The binder covered a patch of the HTH-type transcriptional repressor AseR where a helical surface meets two strands and the loop joining them. The helices offered many polar and charged side chains, while the strands presented tryptophan, methionine, tyrosine and arginine.

Target sequence: MQPVTFFKALSDPTRLKLIIEISAHDCICVCDLIEKLEQPQPTISRHLSHLRKAGLVTSERKGTWMWYAIAPDLPQWCAETISHIELKDV

Starting sequence of the 90-residue minibinder: SLELEFGEYSPEEARELLRRIAREKGVEFSAEDEEVFVRINALIAQAVENDDEELLNELAYIRYKMYEEPERFKELAREARRYLKERENQ

Structure prediction before any mutation:
Amino acid sequence: MQPVTFFKALSDPTRLKLIIEISAHDCICVCDLIEKLEQPQPTISRHLSHLRKAGLVTSERKGTWMWYAIAPDLPQWCAETISHIELKDV
Amino acid sequence: SLELEFGEYSPEEARELLRRIAREKGVEFSAEDEEVFVRINALIAQAVENDDEELLNELAYIRYKMYEEPERFKELAREARRYLKERENQ
Repeated sequence: MQPVTFFKALSDPTRLKLIIEISAHDCICVCDLIEKLEQPQPTISRHLSHLRKAGLVTSERKGTWMWYAIAPDLPQWCAETISHIELKDV
Repeated sequence: SLELEFGEYSPEEARELLRRIAREKGVEFSAEDEEVFVRINALIAQAVENDDEELLNELAYIRYKMYEEPERFKELAREARRYLKERENQ
């Protein structure tokens, strides 16, 4: 992944909060993300689509919901960068 | 317990699912409500085929809220009807 692509994808407070929450789980459903971020469903879904199209997350249809996980091919430097950011600082 | 899953529900399957919700939750649905639910499920199938993640999340959320809060069904059905009209005009 090109660094500019990675940093542009995370240059939004909501997308940054989303990637931090997703990284804390093996996978997490869109319903839980809506509840945790306390933002409208359309806003959350739009940002999740942005993160997926940028290659930071993958999505899967499972049961009632779409589920999100960190892309398995995300470079280690990207995953490490995310791990240094705490939710309280966003 | 009633399990909502991603997948195609035929019109008859969707009506039966809604009737099961009515029995389990103690609510009544009009024929108009049934038709809205049938069309929501059909639109989910189209969104799956088109890989329209944002629409999938939106419709899955509406369908789940209809199940979780059936007393609000008429309000949610009105919102869903607006979405269906907008999609047909595009």

All structures described here, and every gain, loss or lack of change, came from computation rather than measurement. Each mutant was compared with the parent sequence, meaning the best design up to that point. Mutations always refer to the binder.

## L4→T + N57→E

With L4→T + N57→E, the design was much less likely to bind, by the model. In the parent sequence, the backbone of loop residue L4 hydrogen-bonded to target T64. Binder N57, on helix 3, lay against target V30, S45 and M66 and hydrogen-bonded to S45 and Y68. Glutamate adds length and charge and lacks the amide donor, which may suit that site poorly. The mutant had no reliable pose, however, and the two effects could not be separated.

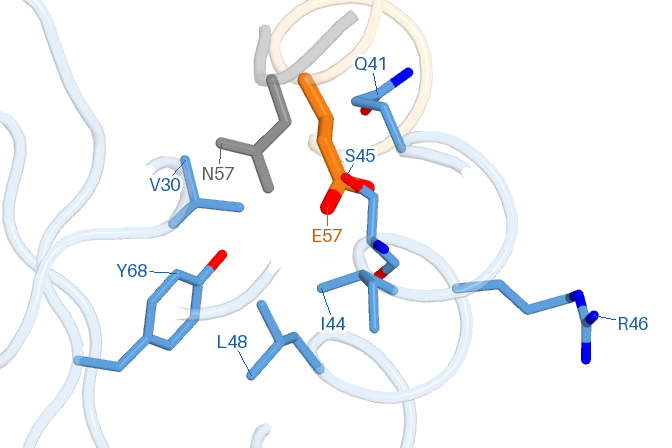
N57→E laid onto the parent's pose near target V30, S45 and Y68, with the old side chain gray, the new one orange and target residues blue. Each close-up shows one of several predicted models, with close polar atoms joined by dashes; the text counts only contacts that most of the models share.

## A60→D

A60→D was computed to be unfavorable. The alanine, on helix 3, only grazed target T64 and W65, and the mutant could not be placed with confidence. A carboxylate so near the interface may have given up water without finding a compensating partner.

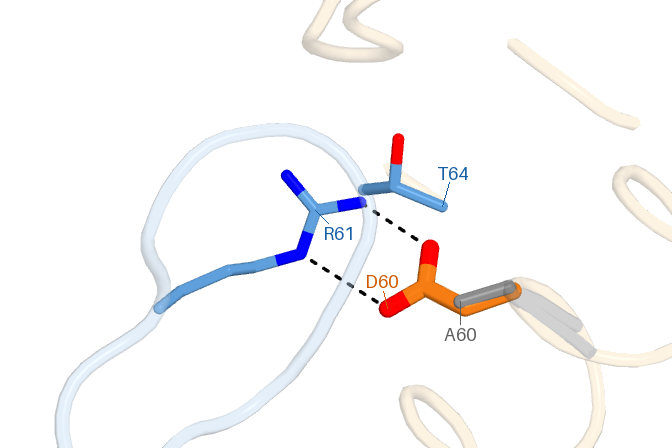
A60→D beside target R61 and T64.

## V48→Y + D51→Q

V48→Y + D51→Q made binding less likely, by the model. V48, on helix 2, had rested against target R61, while loop residue D51 had only marginal contact with target R52. No dependable pose emerged. Tyrosine may have been too bulky, or removing a negative charge near an arginine may have cost some attraction.

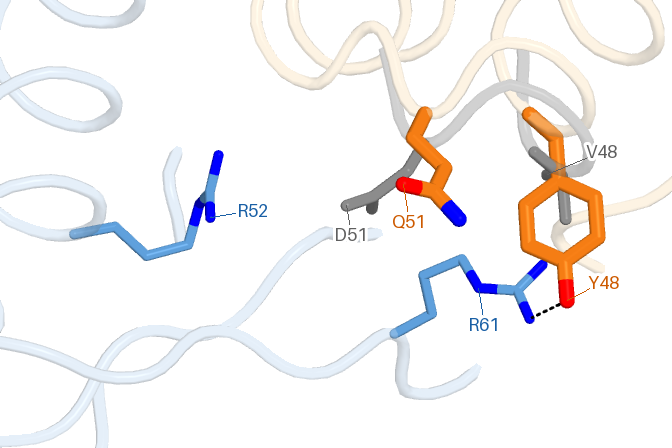
V48→Y + D51→Q with target R52 and R61.

## N57→Q

N57→Q was computed to be strongly unfavorable. Glutamine retains the amide that asparagine used to hydrogen-bond with target S45 and Y68, adding just one methylene, yet the binder's placement became uncertain. This suggests that the site beside target V30 and M66 needs the amide at a precise reach from the helix.

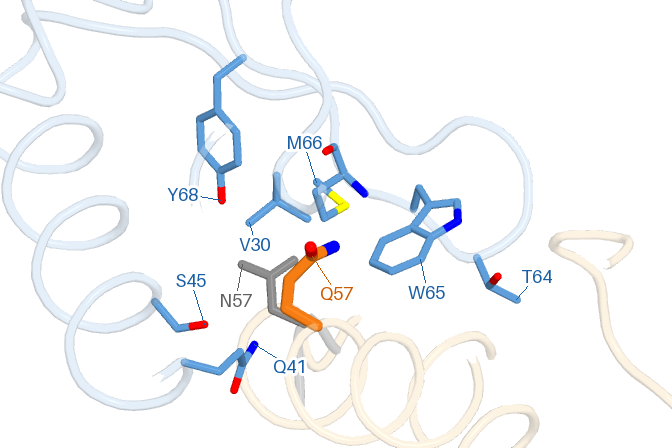
N57→Q among target V30, S45, M66 and Y68.

## E53→N

The E53→N mutant was less likely to bind, by the model. From helix 3, E53 had lain against target R52 and Y68, forming a salt bridge with the first and a hydrogen bond with the second. The shorter, neutral asparagine cannot form that salt bridge, a plausible explanation, although its own contacts were unresolved.

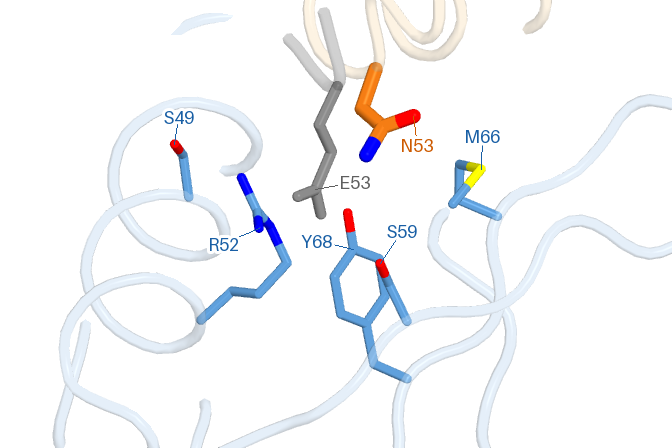
E53→N near target R52, S59 and Y68.

## F6→S

F6→S was computed to be strongly favorable and became the parent sequence. The phenylalanine, in the binder's N-terminal loop, had contacted target R61, T64, W65 and M66, with a backbone hydrogen bond to G63. With serine the pose shifted, and position 6 hydrogen-bonded to target T64, including backbone to backbone.

Binder L4 lost its bonds to target T64, and binder E5 left target G63. In exchange, binder I44 settled against target T64, and binder E53 gained contact with target M66 and a hydrogen bond to target S59. Despite its many contacts, the ring may have kept the helices from seating well.

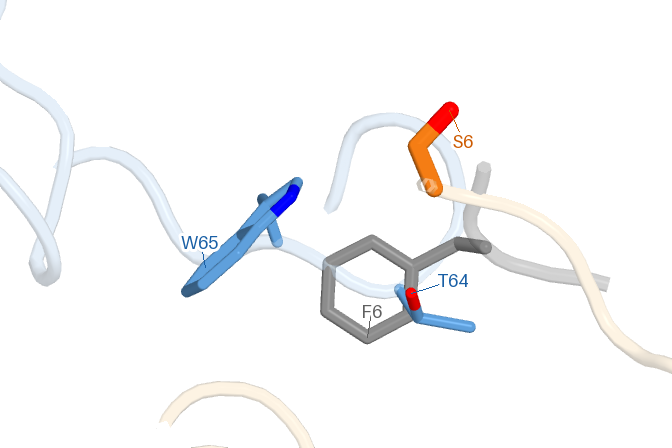
F6→S near target T64 and W65, with the old binder laid onto the new pose.

## Y61→D

Y61→D left the design far less likely to bind, by the model. This helix 3 tyrosine had spread across target C31, I34, E35, Q41 and W65 and hydrogen-bonded to E35. The mutant lacked a trustworthy pose. Aspartate probably failed to cover that surface, and may also have repelled target E35.

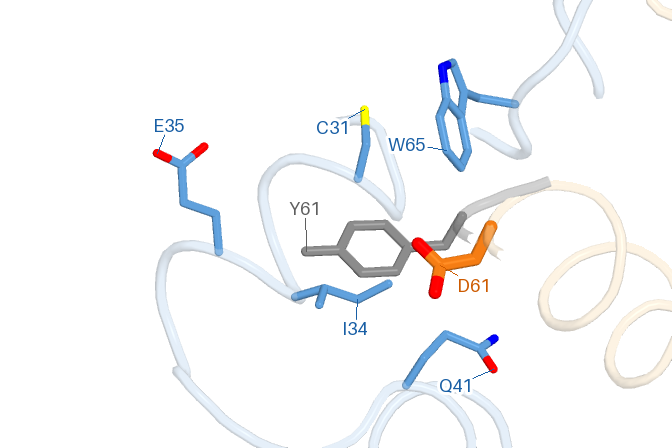
Y61→D with target C31, I34, E35, Q41 and W65.

## E8→S + Y64→F

Together, E8→S + Y64→F were computed to be unfavorable. Local contacts explained little: loop position 8 still skimmed target T64, and either ring at helix 3 position 64 lay against target W65. Elsewhere, binder S6 lost its hydrogen bonds to target T64 as binder L4 regained one, and binder Y61 lost its packing with target E35. That rearrangement may account for the decline, but cannot be assigned to either mutation.

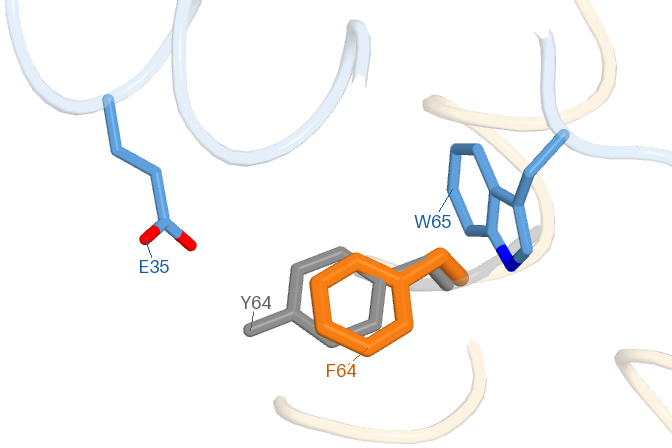
Y64→F beside target E35 and W65.

## G7→K

G7→K was computed to be essentially neutral, and the parent sequence kept glycine. Both residues made only glancing contact with target T64, so this loop position appeared to have room for a long, charged side chain without benefiting from it.

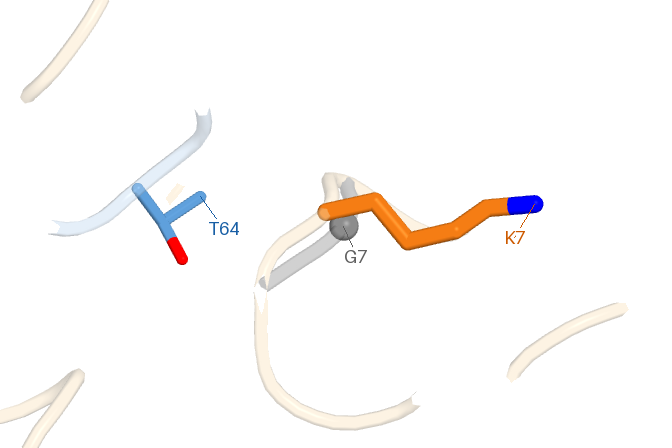
G7→K next to target T64.

## V48→E + N57→Y

For V48→E + N57→Y, binding was much less likely, by the model. V48 had contacted target R61, while binder N57 had nestled against target V30 and M66 and hydrogen-bonded to Y68. Glutamate could in principle pair with the arginine, but there was no credible pose to support this. Crowding by tyrosine would agree with the other enlargements at position 57, though either mutation could have contributed.

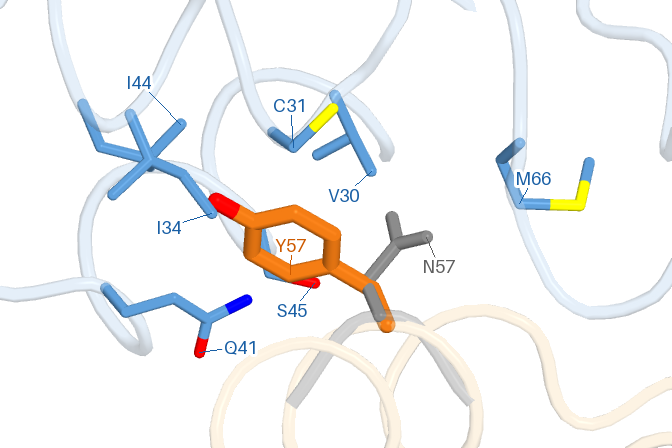
N57→Y laid onto the parent's pose near target V30, S45 and M66.

## E54→A + K65→N

E54→A + K65→N was computed to be highly unfavorable. On helix 3, E54 had leaned on target S45 and S49, whereas alanine scarcely reached S45. Binder K65 had formed a salt bridge with target E35, whereas asparagine found no steady partner. Binder Y61 also lost its packing with target E35. These losses apparently outweighed a regained hydrogen bond from binder N57 to target S45, with each mutation's share unknown.

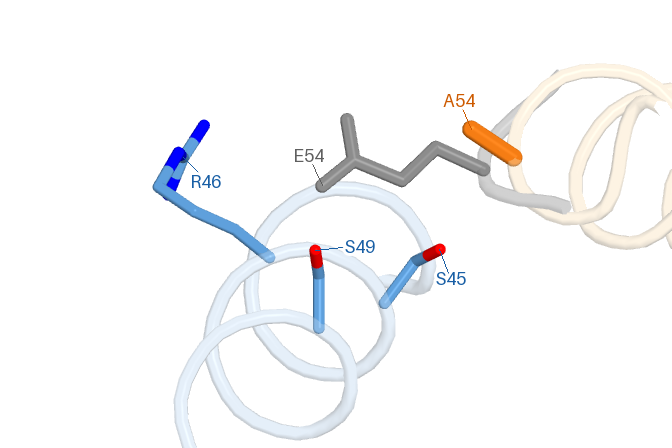
E54→A facing target S45, R46 and S49.

## R63→I

The R63→I mutant was far less likely to bind, by the model. The helix 3 arginine had hydrogen-bonded to target T64, which isoleucine only brushed. That threonine also lost its bonds to binder S6 and its packing with binder I44. New contacts from binder A60 to target T64 and binder N57 to target S45 did not compensate. The arginine may have helped hold the target loop against the binder.

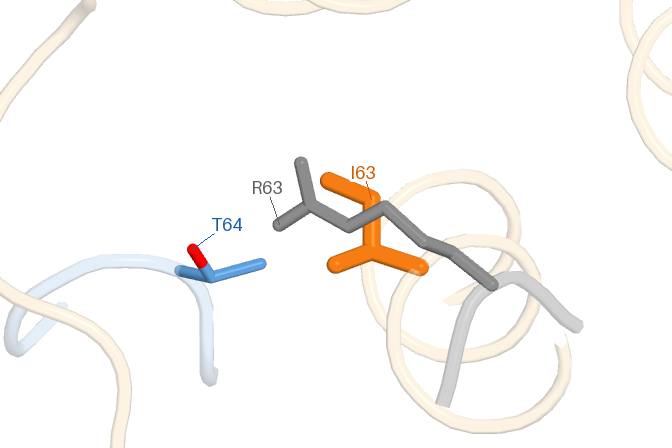
R63→I beside target T64.

## V48→R

V48→R was computed to be strongly unfavorable. Like valine, the arginine contacted target R61, but it brought two positive charges close together. Binder S6 lost its backbone-to-backbone bond with target T64, binder I44 left that same residue, and binder E54 left target S49. Repulsion probably contributed. Since the double mutants carrying tyrosine or glutamate here also fared poorly, a compact nonpolar residue may fit best.

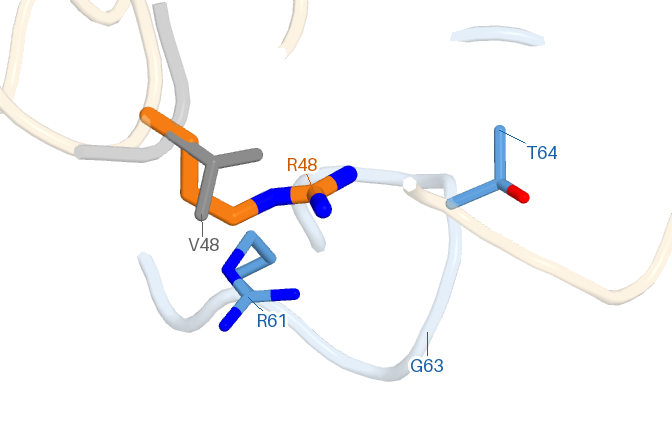
V48→R with target R61, G63 and T64.

## E5→M + E58→A

E5→M + E58→A made the design more likely to bind, by the model, and both mutations entered the parent sequence. Loop position 5 stayed at the fringe of target T64 and W65. On helix 3, E58 had pressed against target Q41 and P42, while alanine hardly met Q41.

The new contacts lay elsewhere: a backbone hydrogen bond from binder L2 to target W65, a hydrogen bond from binder N57 to target S45, and packing of binder Y64 against target C31. Less bulk or less negative charge may have allowed a closer fit, but neither mutation was tested alone.

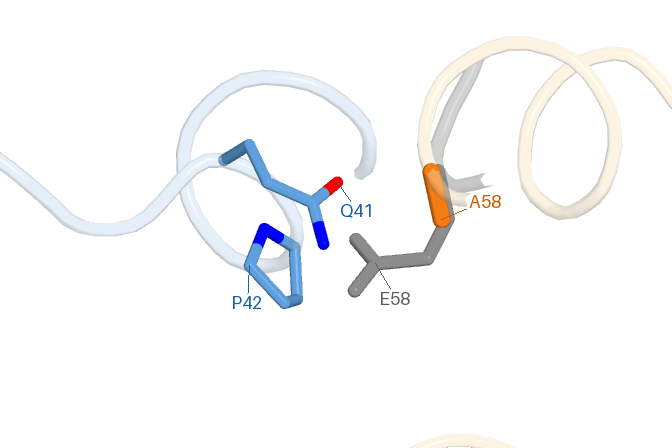
E58→A near target Q41 and P42.

## S6→L + Y64→I

S6→L + Y64→I was computed to be very unfavorable. Leucine lost serine's hydrogen bonds to target T64 and only skimmed target G63, T64 and W65. Isoleucine kept the tyrosine's contact with target W65 but not C31, and binder L2 lost its hold on both. A penalty for hydrophobic bulk at position 6 would agree with the phenylalanine result, although losing the ring at position 64 may also have mattered.

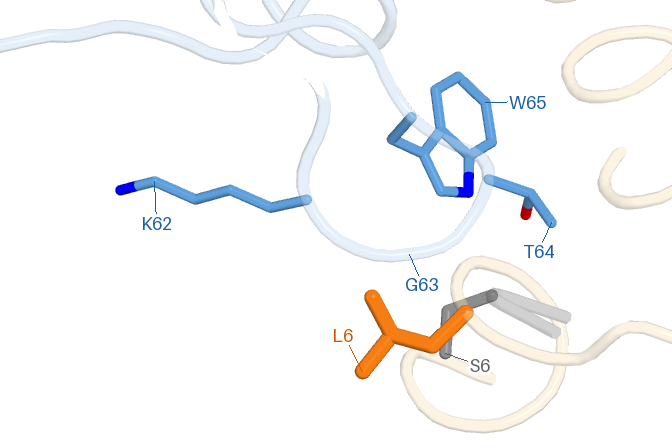
S6→L alongside target K62, G63, T64 and W65.

## E54→Y + R63→N

With E54→Y + R63→N, binding was much less likely, by the model. E54 had contacted target R46 and S49, and binder R63 had hydrogen-bonded to target T64. The mutant's pose was uncertain. Asparagine may have been too short to replace arginine, while tyrosine added bulk and removed a negative charge near target R46.

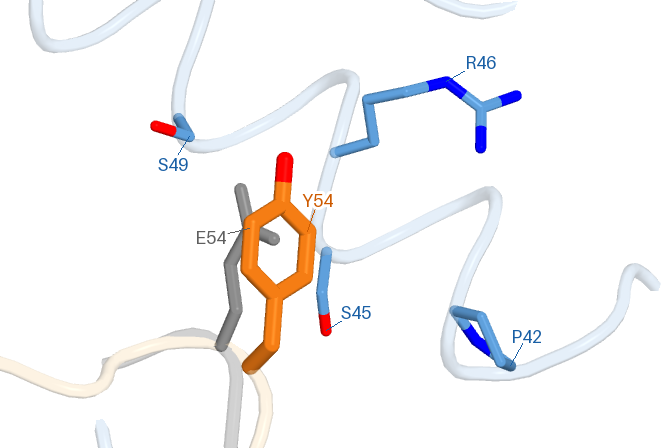
E54→Y near target P42, S45, R46 and S49.

## What the predictions favored

The best design carried E5→M + F6→S + E58→A. By the model, it was far more likely to bind than the start, and its interface was confidently predicted.

Final sequence: SLELMSGEYSPEEARELLRRIAREKGVEFSAEDEEVFVRINALIAQAVENDDEELLNALAYIRYKMYEEPERFKELAREARRYLKERENQ

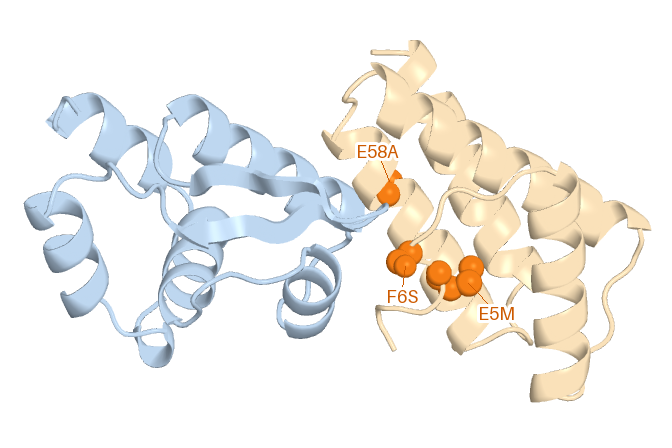
The final complex, with the target pale blue, the binder pale orange and side chains differing from the start as orange spheres.

Helix 3 carried most of the interface. The predictions favored glutamate at binder position 53 for target R52, S59 and Y68, and asparagine at 57 for target S45 and Y68. They also favored tyrosine at 61 to cover target C31, I34 and E35, and arginine at 63 to hydrogen-bond with target T64. Support for binder E54, A58, Y64 and K65, like that for M5 in the loop, came only from paired mutations.

Around the target's loop, the predictions favored a small polar residue at binder position 6 and a compact nonpolar one at 48, while position 7 tolerated lysine. They argued against hydrophobic bulk at 6, longer side chains at 57, aspartate at 60 or 61, and a positive charge facing target R61.